User: How can a small helical protein grip a surface where greasy side chains sit among charged groups, which are costly to take out of water? The target is an arsenate reductase from Actinomycetes, possibly a single domain of it.

Target: MRPDACTLPTAEVPMRLAEFDALLATARLRDRTGSTRLRLVLDAPIETVRDLAARESECCSFFDFGVTPLGDVVEVTVTVPPAYVGVLDALAAR

Starting minibinder: GFRRFSRETVRRIERLIRALLEDHPEFREEFLRLFRRYLRARARAARGGAAARREARRALEELERFLRENDEPYRGAGVLGRLVWLLRPQ

The two are predicted to dock like this:
Amino acid sequence: MRPDACTLPTAEVPMRLAEFDALLATARLRDRTGSTRLRLVLDAPIETVRDLAARESECCSFFDFGVTPLGDVVEVTVTVPPAYVGVLDALAAR
Amino acid sequence: GFRRFSRETVRRIERLIRALLEDHPEFREEFLRLFRRYLRARARAARGGAAARREARRALEELERFLRENDEPYRGAGVLGRLVWLLRPQ
């Protein structure tokens, strides 16, 4: 995957990170299911999760987000290509 | 705040950086120098202390400045920019 697959303008970076951190703070489960896959169960509105995931996918095409309702909470799967495992590591550590 | 990364995580991130900058060796080596400085400062800041946090912030700012000034394909929009973004303190 080429370096220019991520297009978020620098001025927007602090705001988007705060949104990610807010959703991650709702996590009831963080399960690193493999080197290329992270499973999250978030206690957050699914519409909010889907919106952030869609914006992040548009900006950084190497992320593959799956967003699925799980009863009253939301399951999110984050998948990256093997070359991008280091990025998933950084995300998972937040 | 700052969190410590495992040695395996650091190794995988450095492998990614080397792959992304395969064709830009001068930028790669300077980026790695600044990145490693940040990781060392980050590890010290994870143990606490105002001085350690200041050093980690300065190291991060220098790394971010390097990206803005030295890599037009990486003007805050590339994978390296995203990686540095994810490495900021919470």

Expert: It has to cover the nonpolar patches while leaving the charges solvated or paired. The binder's fourth helix lays Val79, Arg82, Trp85 and Leu86 against the target, while its first helix runs past target residues 84 to 89. Every structure and outcome here comes from prediction, with no laboratory measurement behind it.

User: Each round alters the incumbent, the best binder so far. How would you classify Arg3→Glu + Leu20→Tyr + Leu86→Met + Gln90→Met?

Expert: Strongly affinity-reducing, by prediction. Binder Arg3 starts out hydrogen-bonded to the backbone of target Ala93 and Arg94, and binder Leu86 rests on target Ala90 and Leu91. The variant has no reliable pose, so no single swap can be blamed.

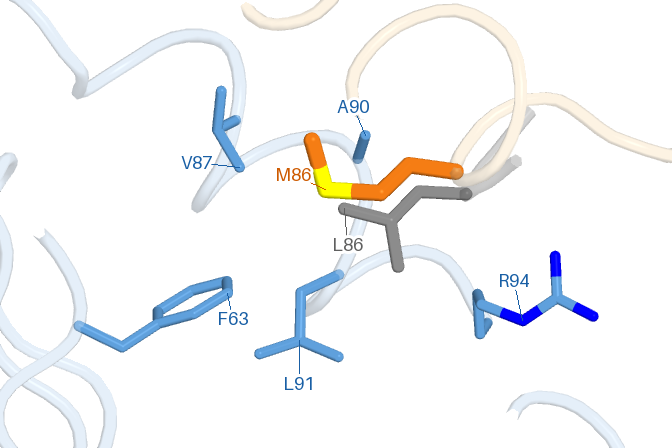
Leu86→Met overlaid on the earlier pose near target Ala90, Leu91 and Arg94, with the old side chain gray, the new orange and target residues blue. Dashes in these pictures mark polar contacts in a single prediction; the text counts only contacts that most of the models share.

User: What happens to affinity with Arg82→Tyr?

Expert: Predicted affinity holds steady, and the incumbent stays. In the fourth helix, arginine forms a salt bridge with target Glu56 but sits near the like charge of target Arg16. Tyrosine hydrogen-bonds to that glutamate and meets target Phe63 and Val87, while binder Trp85 loses contacts. Gains and losses may cancel.

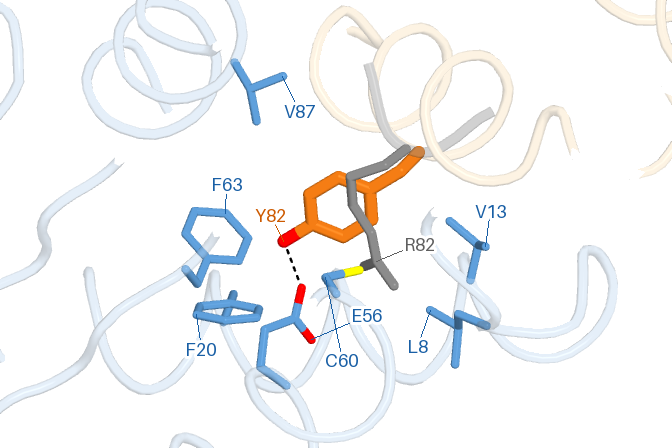
Arg82→Tyr among target Glu56, Phe63 and Val87.

User: Would Val10→Ile make the binder hold more firmly?

Expert: No, about as firmly, the model suggests. Neither side chain at this first-helix position keeps a contact with the target.

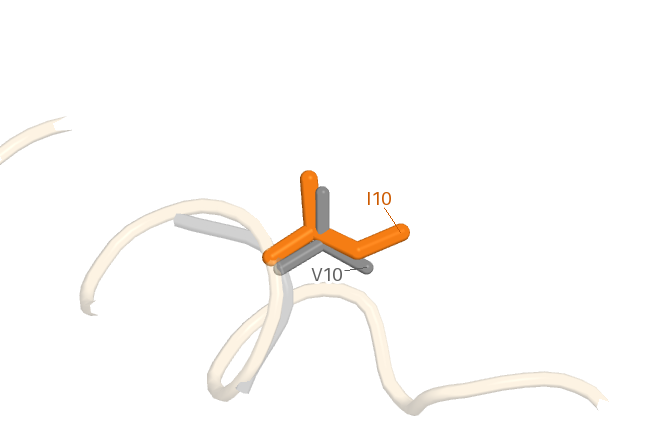
Val10→Ile, with no target residue close enough to draw.

User: How does Ala77→Phe classify?

Expert: Neutral in the prediction. This fourth-helix alanine grazes target Cys6, and the larger ring finds no lasting partner.

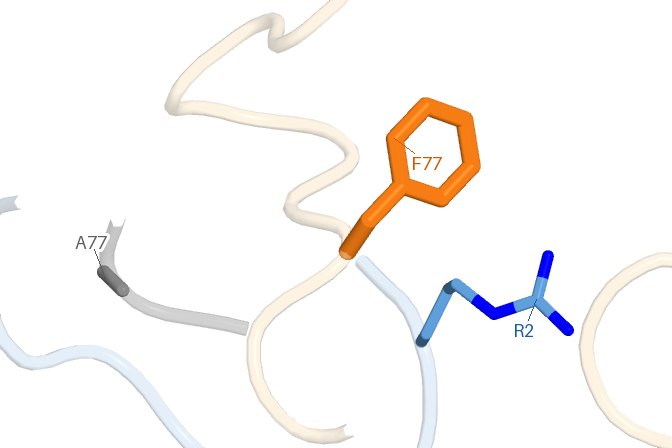
Ala77→Phe near target Arg2, with the old binder overlaid on the new pose.

User: What does Leu16→Ala + Ala19→Arg + Gly76→Pro + Leu86→Ile do to affinity?

Expert: Predicted affinity falls sharply. Binder Ala16 and Ile86 keep their predecessors' partners, and Arg19 reaches target Ala83. But the pose shifts, and the binder loses both Gly78's backbone hydrogen bond to target Cys6 and Val79's contact with target Tyr84. The swaps may unsettle how the helices sit.

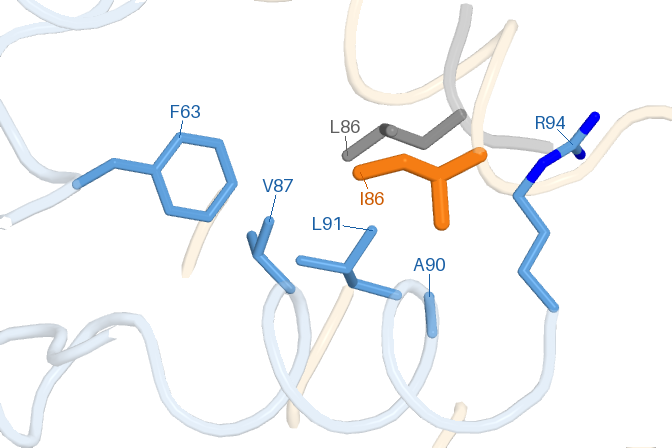
Leu86→Ile beside target Ala90, Leu91 and Arg94.

User: Would Trp85→Met give a firmer hold?

Expert: Yes, a firmer one is predicted, and this becomes the incumbent. In the fourth helix, methionine keeps tryptophan's packing against target Val13, Leu17 and Phe20, giving up a hydrogen bond to that valine's backbone and contact with target Arg16. A flexible nonpolar chain probably fits this patch more easily than a broad, rigid ring.

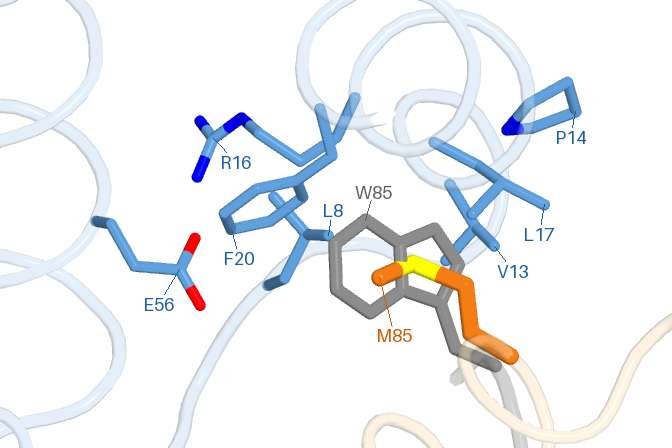
Trp85→Met against target Val13, Leu17 and Phe20.

User: Where do you class Arg12→His + Leu20→Phe + Leu83→Val + Leu87→Ile?

Expert: As heavily affinity-reducing in the model, with no dependable pose. Binder Arg12 forms a salt bridge with target Asp89, which shorter, mostly uncharged histidine would struggle to replace. The three leucines have little target contact, though changing them could disturb the binder's fold.

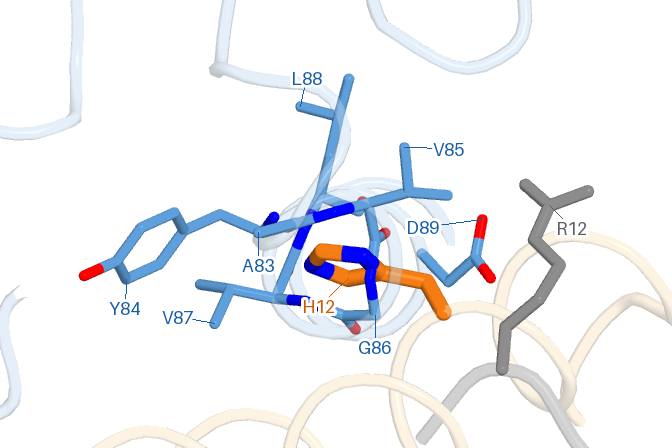
Arg12→His overlaid on the earlier pose near target Val85 and Asp89.

User: What happens with Arg12→Tyr + Leu16→Asn + Gly78→Met + Leu86→Glu?

Expert: Computed affinity drops steeply, and the pose is uncertain. The swaps remove the charge paired with target Asp89 and put polar groups where leucines cover target Tyr84, Ala90 and Leu91. Any of these could hurt.

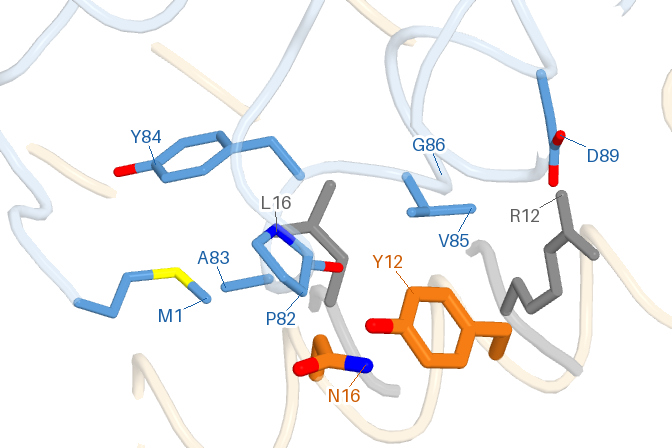
Arg12→Tyr + Leu16→Asn overlaid on the earlier pose near target Tyr84 and Asp89.

User: Would Arg3→Lys + Tyr74→Trp + Leu83→Phe + Leu87→Met hold more firmly?

Expert: No, far less firmly by prediction, and no trustworthy pose emerges. Binder Arg3 hydrogen-bonds to target Ala93's backbone, while the other three residues only brush the target. Those sparse contacts don't explain so large a loss.

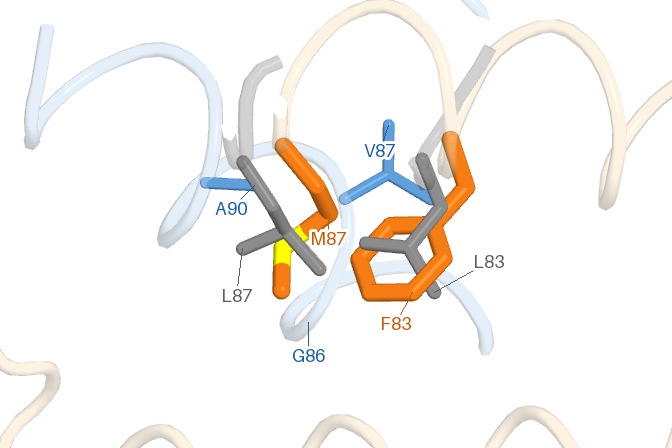
Leu83→Phe + Leu87→Met near target Gly86, Val87 and Ala90.

User: How would you classify Arg75→Pro?

Expert: Neutral, as modelled, so it isn't kept. This loop arginine has no regular partner. Proline settles against target Pro3, but binder Leu16 loses target Tyr84, perhaps an even trade.

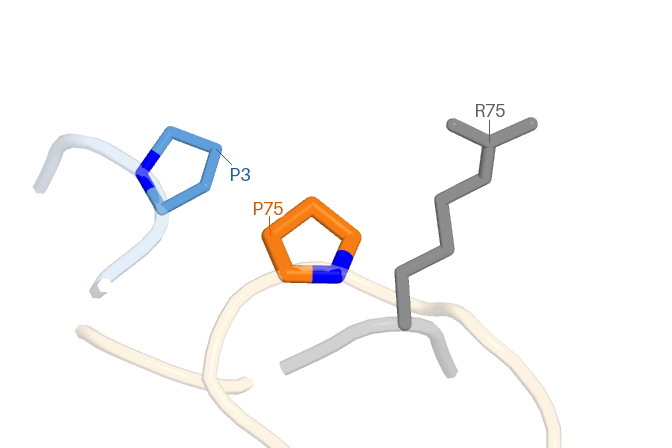
Arg75→Pro beside target Pro3, with the old binder overlaid on the new pose.

User: What becomes of affinity with Leu16→Asn + Leu20→Ile + Arg68→Gln + Gly76→Asn?

Expert: It is predicted to fall a long way. Binder position 16 trades packing on target Tyr84 for hydrogen bonds to the backbone of target Val85 and Gly86, while the other three hardly engage. Such bonds may not repay the cost of shedding water, though this swap isn't isolated.

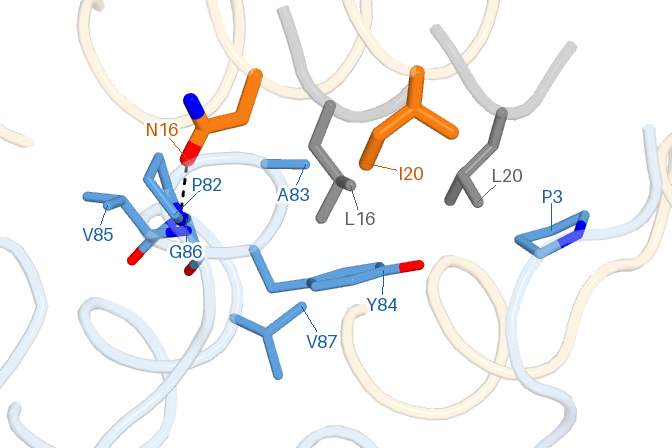
Leu16→Asn + Leu20→Ile near target Tyr84, Val85 and Gly86.

User: Would Arg82→Thr tighten the grip?

Expert: No, the expected grip is about the same, and the incumbent stands. Threonine touches target Cys60 and Phe62, shedding both the salt bridge to target Glu56 and the repulsion from target Arg16. That bridge seems to offer little net benefit.

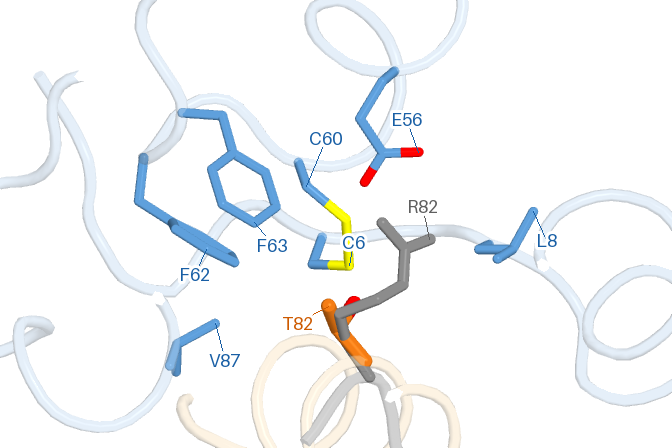
Arg82→Thr near target Glu56, Cys60 and Phe62.

User: How does Phe5→Val + Val10→Ile + Arg75→Pro + Gly76→Ala classify?

Expert: Affinity-enhancing by prediction, and all four carry forward. Binder position 5 lets go of target Ala93, and none of the new side chains makes much contact. Elsewhere, binder Thr9 gains a hydrogen bond to target Asp89. Proline and alanine might steady the start of the fourth helix, but Pro75 and Ile10 are each neutral alone, and the cause remains open.

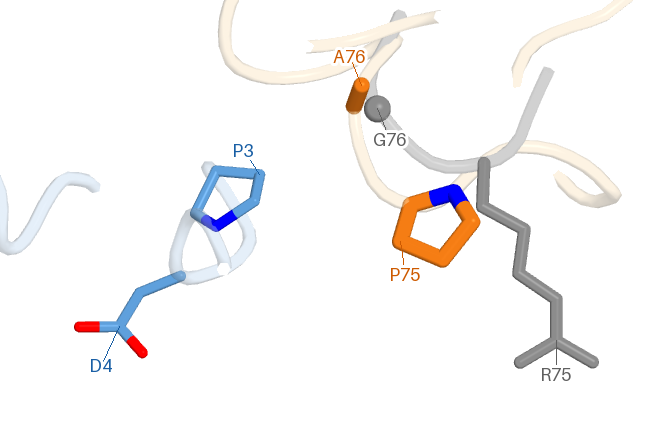
Arg75→Pro + Gly76→Ala near target Pro3 and Asp4.

User: What happens with Thr9→Ser + Asp71→Gly + Tyr74→Leu + Arg82→Tyr?

Expert: Predicted affinity rises, giving a new incumbent. Binder Ser9 still touches target Asp89 without the hydrogen bond, and loop positions 71 and 74 stay clear of the target. Binder Tyr82 hydrogen-bonds to target Glu56 and nestles among target Cys6, Leu8, Phe20, Cys60, Phe63 and Val87. Tyrosine is neutral in the starting design, so the smaller Met85 may now give it room, or the accompanying swaps may matter.

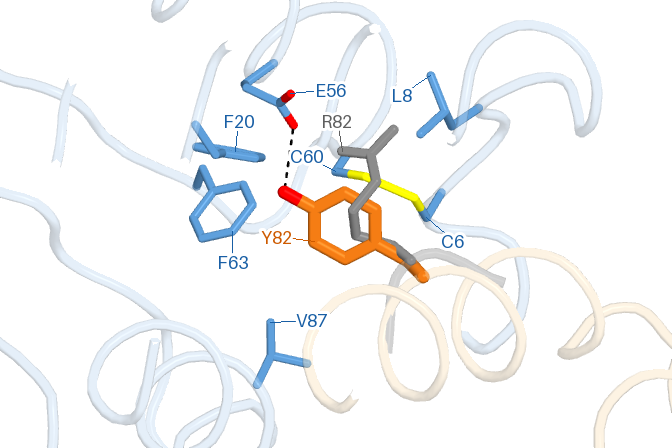
Arg82→Tyr among target Leu8, Phe20, Glu56 and Phe63.

User: Would Ile13→Leu hold the target more firmly?

Expert: No, less firmly in the model. In the first helix, isoleucine touches target Gly86 and Asp89, while leucine keeps only the glycine. Binder Leu16 also loses target Met1. Despite gains elsewhere, branching near the backbone seems to suit this spot better.

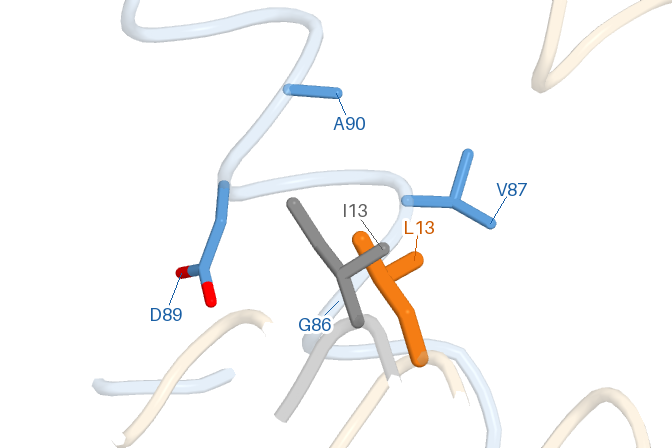
Ile13→Leu beside target Gly86 and Asp89.

User: Where do you class Val5→Tyr + Pro75→Trp + Val79→Leu + Met85→Tyr?

Expert: As affinity-reducing, by prediction. Binder Tyr5 gains packing on target Ala93, Trp75 stays on target Pro3, and Leu79 exchanges target Ala5 for Phe62. Binder Tyr85 exchanges target Leu8 for Pro14. The result fits the earlier preference for methionine over a ring there, though all four swaps add bulk.

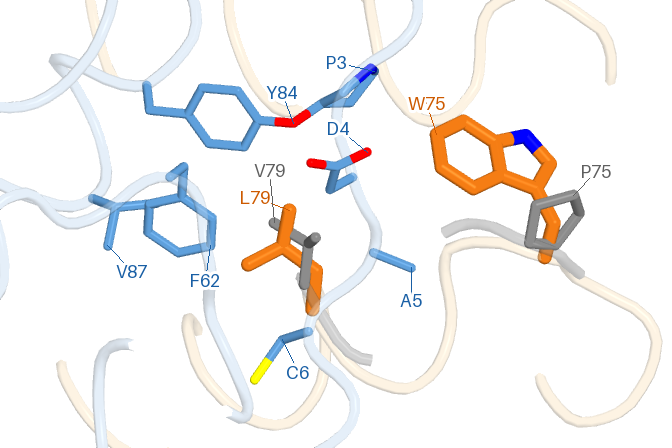
Val79→Leu + Pro75→Trp near target Pro3, Cys6, Phe62 and Tyr84.

User: What does Arg12→Ser + Leu20→Phe + Leu86→Phe + Arg88→Trp do to affinity?

Expert: Modelled affinity falls steeply. Binder Phe86 reaches further, to target Leu17, Phe20 and Phe63, and Trp88 keeps arginine's contacts. But binder Ser12 replaces the salt bridge to target Asp89 with bonds to the target backbone, and position 20 loses target Met1. The lost ion pair or crowding could outweigh the extra packing.

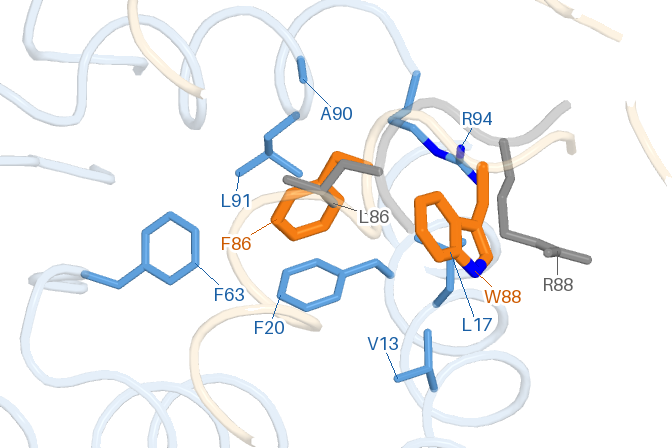
Leu86→Phe + Arg88→Trp near target Leu17, Phe20 and Arg94.

User: Which design comes out best, and what does this target want?

Expert: The best carries Phe5→Val + Thr9→Ser + Val10→Ile + Asp71→Gly + Tyr74→Leu + Arg75→Pro + Gly76→Ala + Arg82→Tyr + Trp85→Met. It is predicted to bind far better than the start, with a confidently modelled interface.

Best design: GFRRVSRESIRRIERLIRALLEDHPEFREEFLRLFRRYLRARARAARGGAAARREARRALEELERFLRENGEPLPAAGVLGYLVMLLRPQ

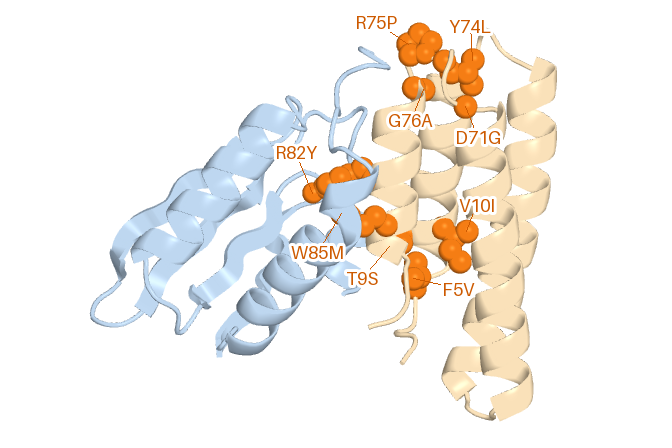
The whole final complex, with the target pale blue, the binder pale orange and side chains that differ from the start as orange spheres.

The predictions favor a fourth helix with flexible, nonpolar Met85 against target Leu8, Val13 and Leu17, and Leu86 against target Ala90 and Leu91. Binder position 82 is tolerant, though the best design uses tyrosine to cover nonpolar residues while bonding to target Glu56. Binder Val79 covers target Cys6 and Tyr84, and the backbone at binder 86 and 88 bonds to target Arg94.

On the first helix, they favor Ile13 over target Gly86, Leu16 on target Tyr84, and positively charged Arg12 paired with target Asp89. The preferences at binder 13 and 85 rest on single swaps. Every variant replacing binder Arg12, Leu16, Leu20 or Leu86 fares far worse, but always alongside other changes, so keeping them is a precaution. The predictions argue against large rings at binder 85, leucine at 13, and adding bulk or hydrogen bonds merely to make more contact.